Designing an antibody Fv against a Clostridium SMI1/KNR4 family protein

The target, an SMI1/KNR4 family protein from Clostridium: MLDIEKRLNIKFPKEYIDFINNIDAINGKKIILLDEEENKVIKNFLSLDEEIEDSIIQIYNEYRNIMLEGVIPIATTEDEDYICLYYETDRENLLKVIIWSYELALDQYGEGMFSVSNSFSEFIEKLLIE

The starting antibody: VH: EVQLQESGPSLVKPSQTLSLTCSVTGDSITNGSWSWIRKFPGNKLEYMGYITRLGRTHYHPSLKSRISITRDTSKNQYYLQLNSVTTEDTATYYCARLYGAYWGQGTSVTVSS VL: DIVLTQSPATLSVTPGDSVSLSCRASQSIFIMLHWYQQKSHESPRLLIKYAEQLQSGIPSRFSGSGSGTDFTLSINSVETEDFGMYFCQQSDVRHPTFGGGTKLEIK

Here is the predicted structure of the unmutated complex.
Amino acid sequence: MLDIEKRLNIKFPKEYIDFINNIDAINGKKIILLDEEENKVIKNFLSLDEEIEDSIIQIYNEYRNIMLEGVIPIATTEDEDYICLYYETDRENLLKVIIWSYELALDQYGEGMFSVSNSFSEFIEKLLIE
Amino acid sequence: EVQLQESGPSLVKPSQTLSLTCSVTGDSITNGSWSWIRKFPGNKLEYMGYITRLGRTHYHPSLKSRISITRDTSKNQYYLQLNSVTTEDTATYYCARLYGAYWGQGTSVTVSS
Amino acid sequence: DIVLTQSPATLSVTPGDSVSLSCRASQSIFIMLHWYQQKSHESPRLLIKYAEQLQSGIPSRFSGSGSGTDFTLSINSVETEDFGMYFCQQSDVRHPTFGGGTKLEIK
């Protein structure tokens, strides 16, 4: 179990871990999340390393009071939305990959969430890497 | 307490532009996202579009070519313009906060010659 | 567009009856489904957020259930003040859509 998984009380999907461990292979490339209404350019994936600025832990702690419980940010977009993993209450089962939009979120919980995919593998299938 | 009030004409001629104003009290419009919704005769609701707290707009695809939502933060108002109206645009128009907590009373608009 | 299909279109009941209203989405919208009530001559009122979250000030006789594509609004022991229109609305994508509505009317 990764140290960050203990800190967040979750288990990351294997597919996400495989992807993030190989992120250097696509470093410098433009990553586009394809969507029927509006494609999103991914700015960067948040670091698993807790001591790096713009890490998953730092962003999670910053927005904890306005994201729904079980929402874990893993990437940012150029228009400053967050790509997140959304977990059920047991924290071991990923329910969805979502976008969370701070621009649209105003109350303490849940506003500004949009579905992306039902799994991390499906999320990867929606990426265009140039 | 946040309150919204629509204002504008109740009768508009076909091919003209429908212009409505939503006046917001009790909060700054920069603290939320604000929408226009209409109810047709027969009780069908249509989400027309919204303007976000950062001033970005999102429109129903069928309306994109003729709708505009804008705001004036100094007046704490936001606006609907709907160009080239037809009798099918006859409806009650509501302004509302995007996530449903606050709605105006609605304003009835008839498009007729 | 995500299409929300509400059924029945009209539901005629006697006060005291318990009823269920259906909303079905054309694709999975997870829990991103909300319920509104609109009484005659009034603005819509939000009843339930995210399929099941009863909003403050809404009587406990209202409840919601479902996820994915099939959602239900239940009213336990309908009161005379409950007659009117009921709409579901999805927020799963950036442009929300409403269902066609269910009219709850007195028998």

Antibody residues are marked HC (heavy chain) or LC (light chain), and unmarked residues are the target's. Numbering is sequential along each chain. The site combines strand residues (D81, Y86, K96, M113 to S115), a helix carrying E103 and L104, and loops holding E37, K40 and D107 to E111. All structures and outcomes here are computational estimates, and none has been measured. Each step is compared with the parent sequence, the best design up to that point.

Step 1. LC D92 hydrogen-bonds to S115 through both backbone and side chain, while LC V93 grazes E37 and F114. What does LC D92->G/V93->Y do? Result: The modelled interface deteriorates sharply, with no reliable binding pose. Glycine may loosen the loop's hold on S115, but this step alone cannot separate the two changes.

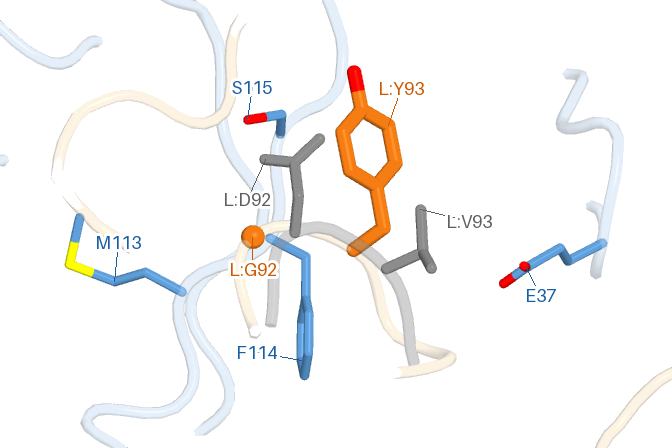
LC D92->G/V93->Y near E37, F114 and S115, with old side chains in gray, new ones in orange and target residues in blue. The close-ups each come from a single predicted structure, whose polar contacts are dashed; a bond that most other predictions lack is treated as absent in the text.

Step 2. What about LC V93->Y alone, replacing only the valine that brushes E37 and F114? Result: Predicted affinity falls. The tyrosine rests against S115 and LC D92 gains a salt bridge to K96, so the contacts do not explain the loss. The drop is smaller than in step 1, suggesting that removing LC D92 adds harm there.

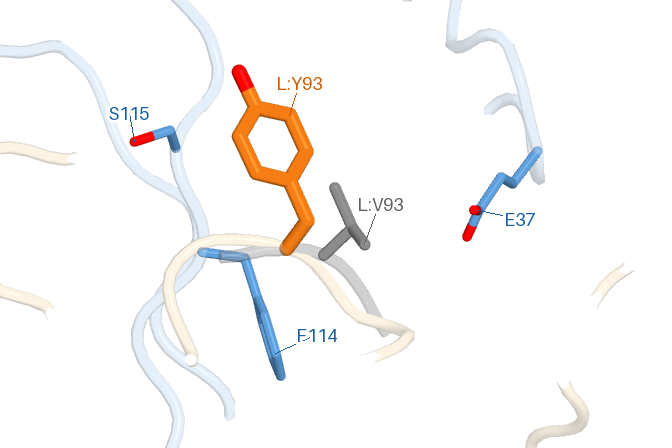
LC V93->Y beside E37, F114 and S115.

Step 3. LC S91 skims M113 and F114. LC R94 forms a salt bridge with D81, lies against F114 and bonds to E37 through its backbone, but sits near the positive K40. How does LC S91->A/R94->S fare? Result: It comes out far behind in the prediction, and the antibody cannot be placed with confidence. Losing the arginine's contacts may outweigh any relief from repulsion.

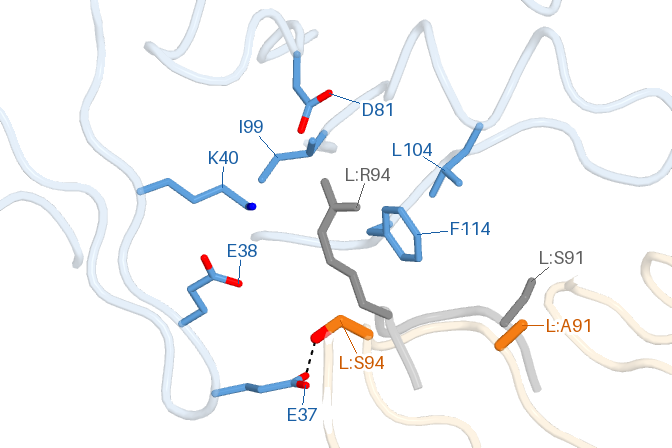
LC S91->A/R94->S with E37, K40, D81 and F114.

Step 4. LC D92->G/R94->Y replaces the partners of both S115 and D81. Where does that lead? Result: Predicted affinity falls steeply, and no dependable pose emerges. The loop plausibly loses two polar anchors at once, though their shares are unknown.

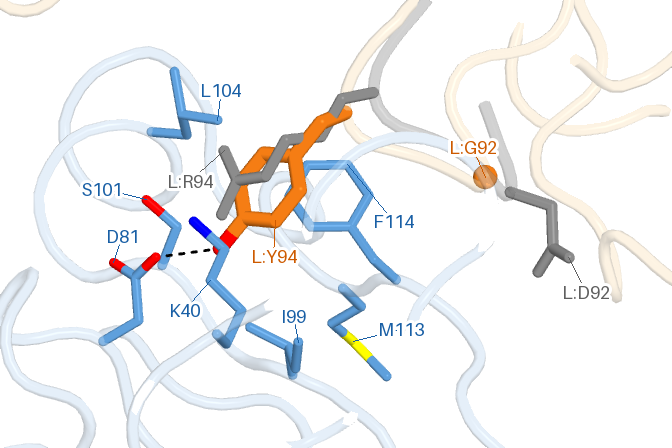
LC D92->G/R94->Y with K40, D81, M113 and F114.

Step 5. HC T52 hydrogen-bonds to E103 and contacts L104, while HC R53 leans on L106. What follows from HC T52->I/R53->Y? Result: The modelled interface deteriorates greatly, leaving the pose uncertain. Isoleucine lacks the hydroxyl that suits E103, a possible cause, although the tyrosine may also contribute.

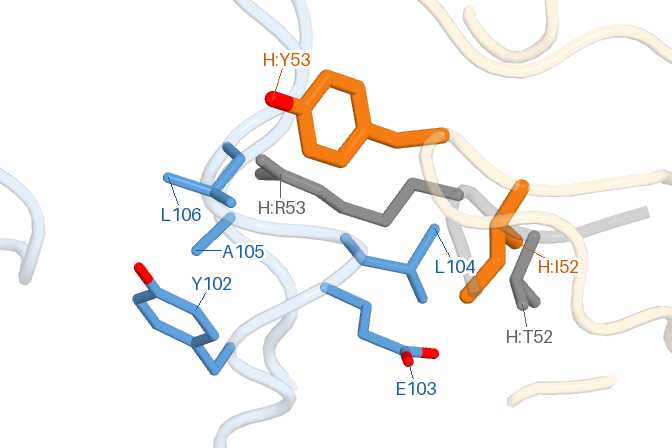
HC T52->I/R53->Y beside E103, L104 and L106.

Step 6. LC I31 just reaches Y86, and LC M32 sits against M113. What happens when LC I31->H/M32->Q makes both polar? Result: The modelled interface improves, and this becomes the parent sequence. The histidine hydrogen-bonds to E111 and the glutamine to the M113 backbone. Among other shifts, HC R97 and HC Y99 gain contact with Y109, while LC K49 loses its salt bridge to E111. The pair probably helps by meeting polar groups that the old side chains cannot satisfy.

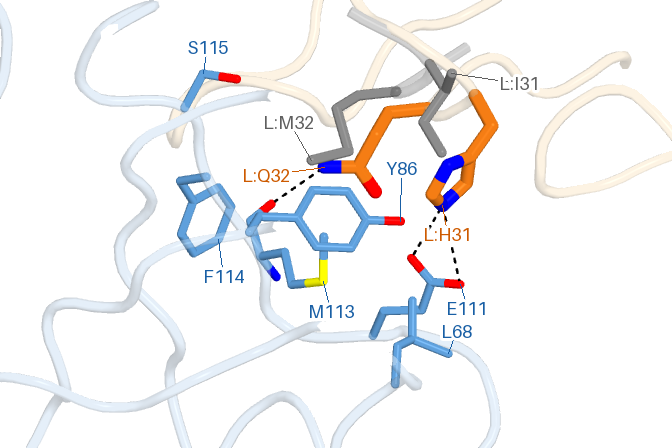
LC I31->H/M32->Q with Y86, E111 and M113.

Step 7. HC R56 has a salt bridge to E103 and now also bonds to the D79 backbone. How does HC R56->N compare? Result: Predicted affinity rises, and the change is carried forward. The asparagine only grazes E103 in this model, so the contacts leave the gain unexplained.

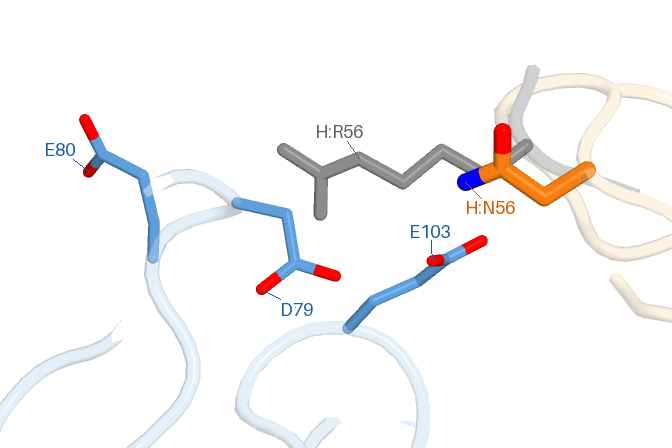
HC R56->N near D79, E80 and E103.

Step 8. HC Y59 makes no lasting target contact, and LC S28 only brushes K96. What is the effect of HC Y59->H/LC S28->W? Result: The pair lands far behind in the prediction. Neither new residue adds contact, while LC F30 leaves M113 and LC D92 pairs with K96. These modest shifts hardly account for so large a loss.

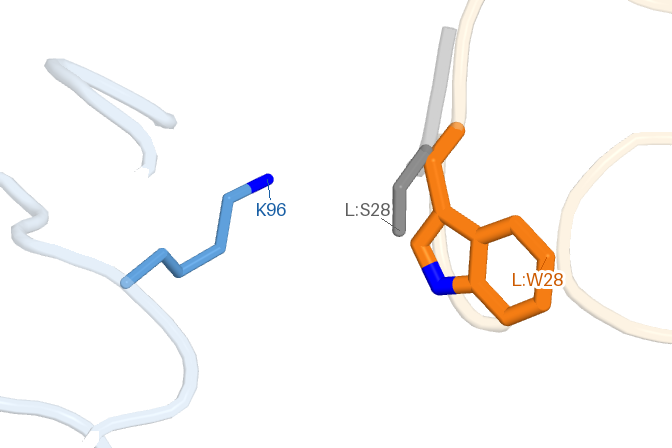
LC S28->W beside K96.

Step 9. LC H31 bonds to E111 and LC Q32 to the M113 backbone. With HC N56 in place, what does restoring the original residues through LC H31->I/Q32->M do? Result: Predicted affinity falls markedly. Both hydrogen bonds vanish, leaving isoleucine at the edge of Y86 and methionine against M113. This supports the inference that the polar pair suits this patch.

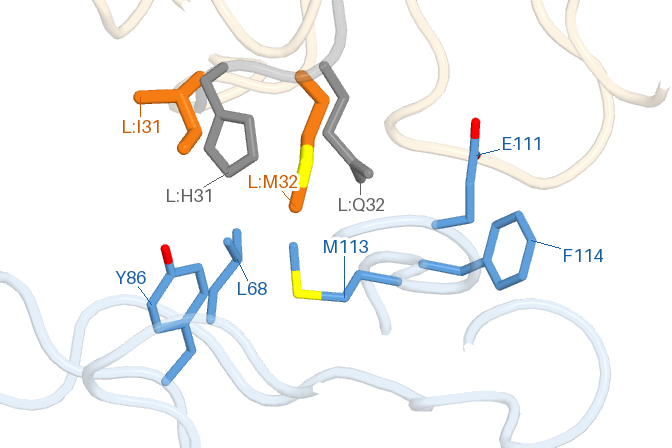
LC H31->I/Q32->M with Y86, E111 and M113.

Step 10. HC Y99 lies across D107, Y109 and G110, and LC R94 still engages D81 and F114. What should we expect of HC Y99->L/LC R94->H? Result: The modelled interface deteriorates severely. Histidine keeps F114 but loses the salt bridge, leucine scarcely reaches Y109, and HC R97, HC A101 and HC Y102 all leave Y109. Gains elsewhere, including a bond from HC S33 to D107, apparently cannot compensate.

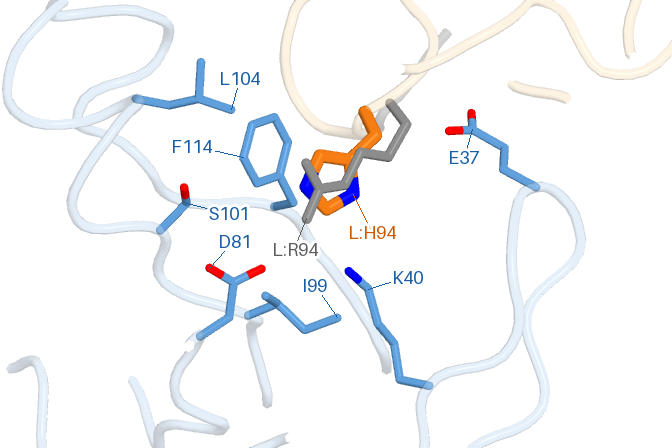
LC R94->H among K40, D81 and F114.

Step 11. HC R97 forms a salt bridge with D107 and, like HC Y99, presses on Y109. What if HC R97->Y/Y99->V moves the aromatic ring along the loop? Result: The design comes out behind in the prediction. The new tyrosine merely skims D107, which finds HC S33 and HC R53 instead. Valine and HC L98 touch Y109, but HC A101 and HC Y102 let go, so the rearranged loop may fit less snugly.

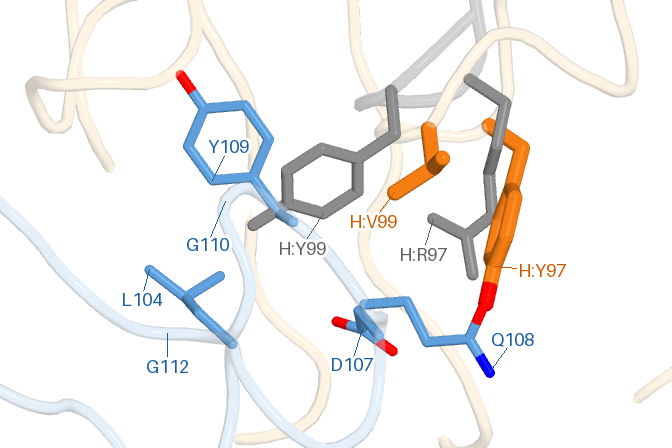
HC R97->Y/Y99->V near D107, Y109 and G110.

Step 12. HC H58 lightly touches E38, while HC Y99 covers D107, Y109 and G110. How does HC H58->Y/Y99->V turn out? Result: Predicted affinity falls a long way. The new tyrosine grazes E103, valine retains only Y109, and LC H95 loses a bond to E37, despite new pairings at D107 and K96. Valine may be too small for this surface, though it is never tested alone.

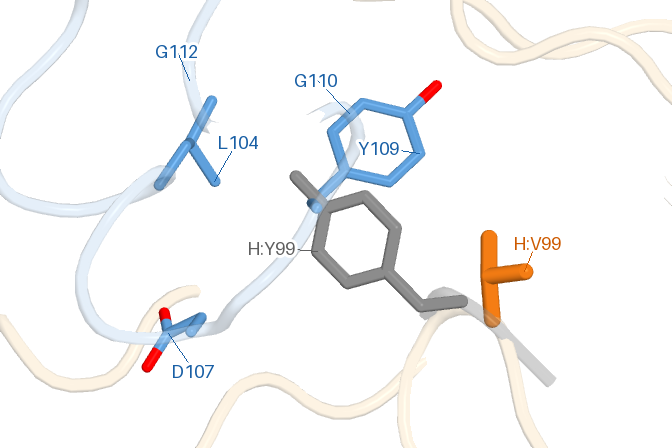
HC Y99->V beside D107, Y109 and G110.

Step 13. LC H31 bonds to E111, and LC Y50 lies on G110 and E111 while bonding to the latter's backbone. What comes of LC H31->Y/Y50->N? Result: The modelled interface deteriorates substantially. Tyrosine only brushes Y86, and asparagine hardly reaches E111. Losing both hydrogen bonds to E111 is a likely reason.

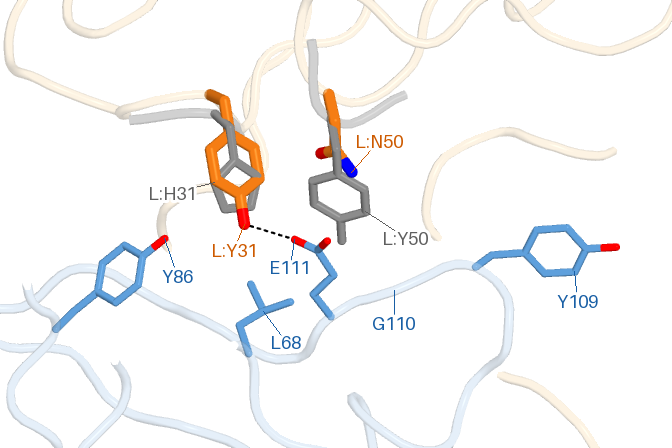
LC H31->Y/Y50->N with Y86, G110 and E111.

Step 14. HC L54 rests on E103, and LC R94 contacts D81 and F114 close to K40. How does the site receive the large rings of HC L54->F/LC R94->W? Result: Predicted affinity falls. Phenylalanine touches Y102 and E103, and tryptophan spreads over K40, I99, S101 and F114. The added packing seems not to repay the lost D81 salt bridge, although either change could be responsible.

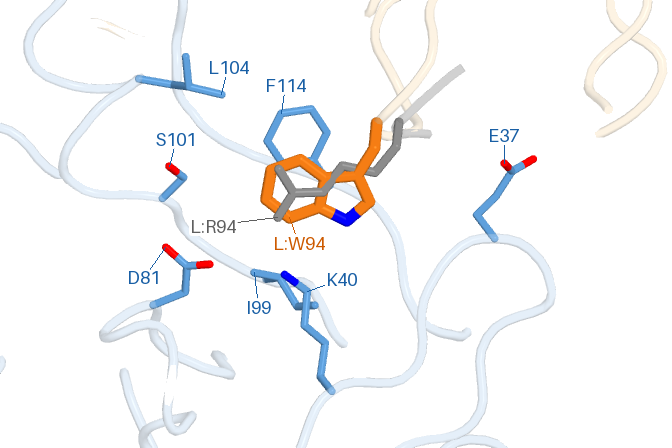
LC R94->W among K40, D81, I99, S101 and F114.

Step 15. LC F30 lies against Y86, K96, I98 and M113, while LC H95 both touches and hydrogen-bonds to E37. What does LC F30->M/H95->S bring? Result: It comes out ahead in the prediction and becomes the parent sequence. Methionine settles on Y86, L95 and K96, and serine preserves the hydrogen bonds to E37. A flexible chain and a smaller polar group may fit more easily, but neither earns separate credit.

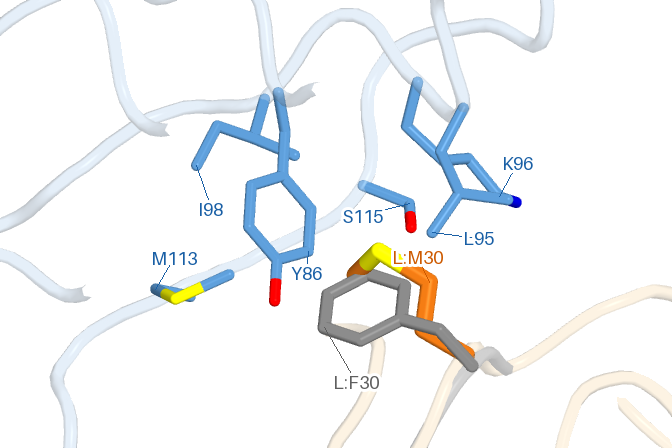
LC F30->M with Y86, L95, K96, I98 and M113.

The best design carries HC R56->N and LC F30->M/I31->H/M32->Q/H95->S, and finishes far ahead of the start in the prediction, with a confidently modelled interface: VH: EVQLQESGPSLVKPSQTLSLTCSVTGDSITNGSWSWIRKFPGNKLEYMGYITRLGNTHYHPSLKSRISITRDTSKNQYYLQLNSVTTEDTATYYCARLYGAYWGQGTSVTVSS VL: DIVLTQSPATLSVTPGDSVSLSCRASQSIMHQLHWYQQKSHESPRLLIKYAEQLQSGIPSRFSGSGSGTDFTLSINSVETEDFGMYFCQQSDVRSPTFGGGTKLEIK

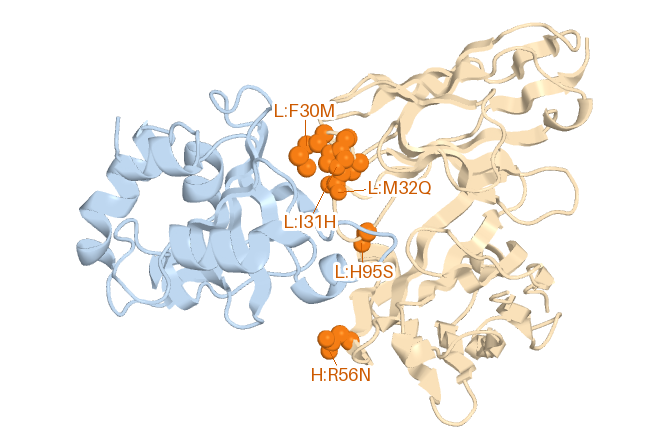
The final complex, with the target in pale blue, the antibody in pale orange and side chains that differ from the start as orange spheres.

What, then, does this target want? On the light chain, the predictions favor hydrogen-bonding side chains at LC 31 and LC 32 for E111 and the M113 backbone, with LC Y50 alongside. They also favor keeping LC D92 at S115 and the positive LC R94 at D81. A flexible hydrophobic LC M30 near Y86 is preferred together with a small polar LC S95 at E37.

On the heavy chain, the predictions favor compact polar residues facing E103, to which both HC T52 and HC N56 hydrogen-bond in the final model. The positive HC R97 pairs with D107 and joins the aromatic HC Y99 around Y109.

The predictions disfavor designs that replace LC D92, LC R94 or HC Y99, although each is changed only alongside another residue. They also discourage adding aromatic bulk simply to gain contact, since every design that introduces tyrosine, phenylalanine or tryptophan falls behind.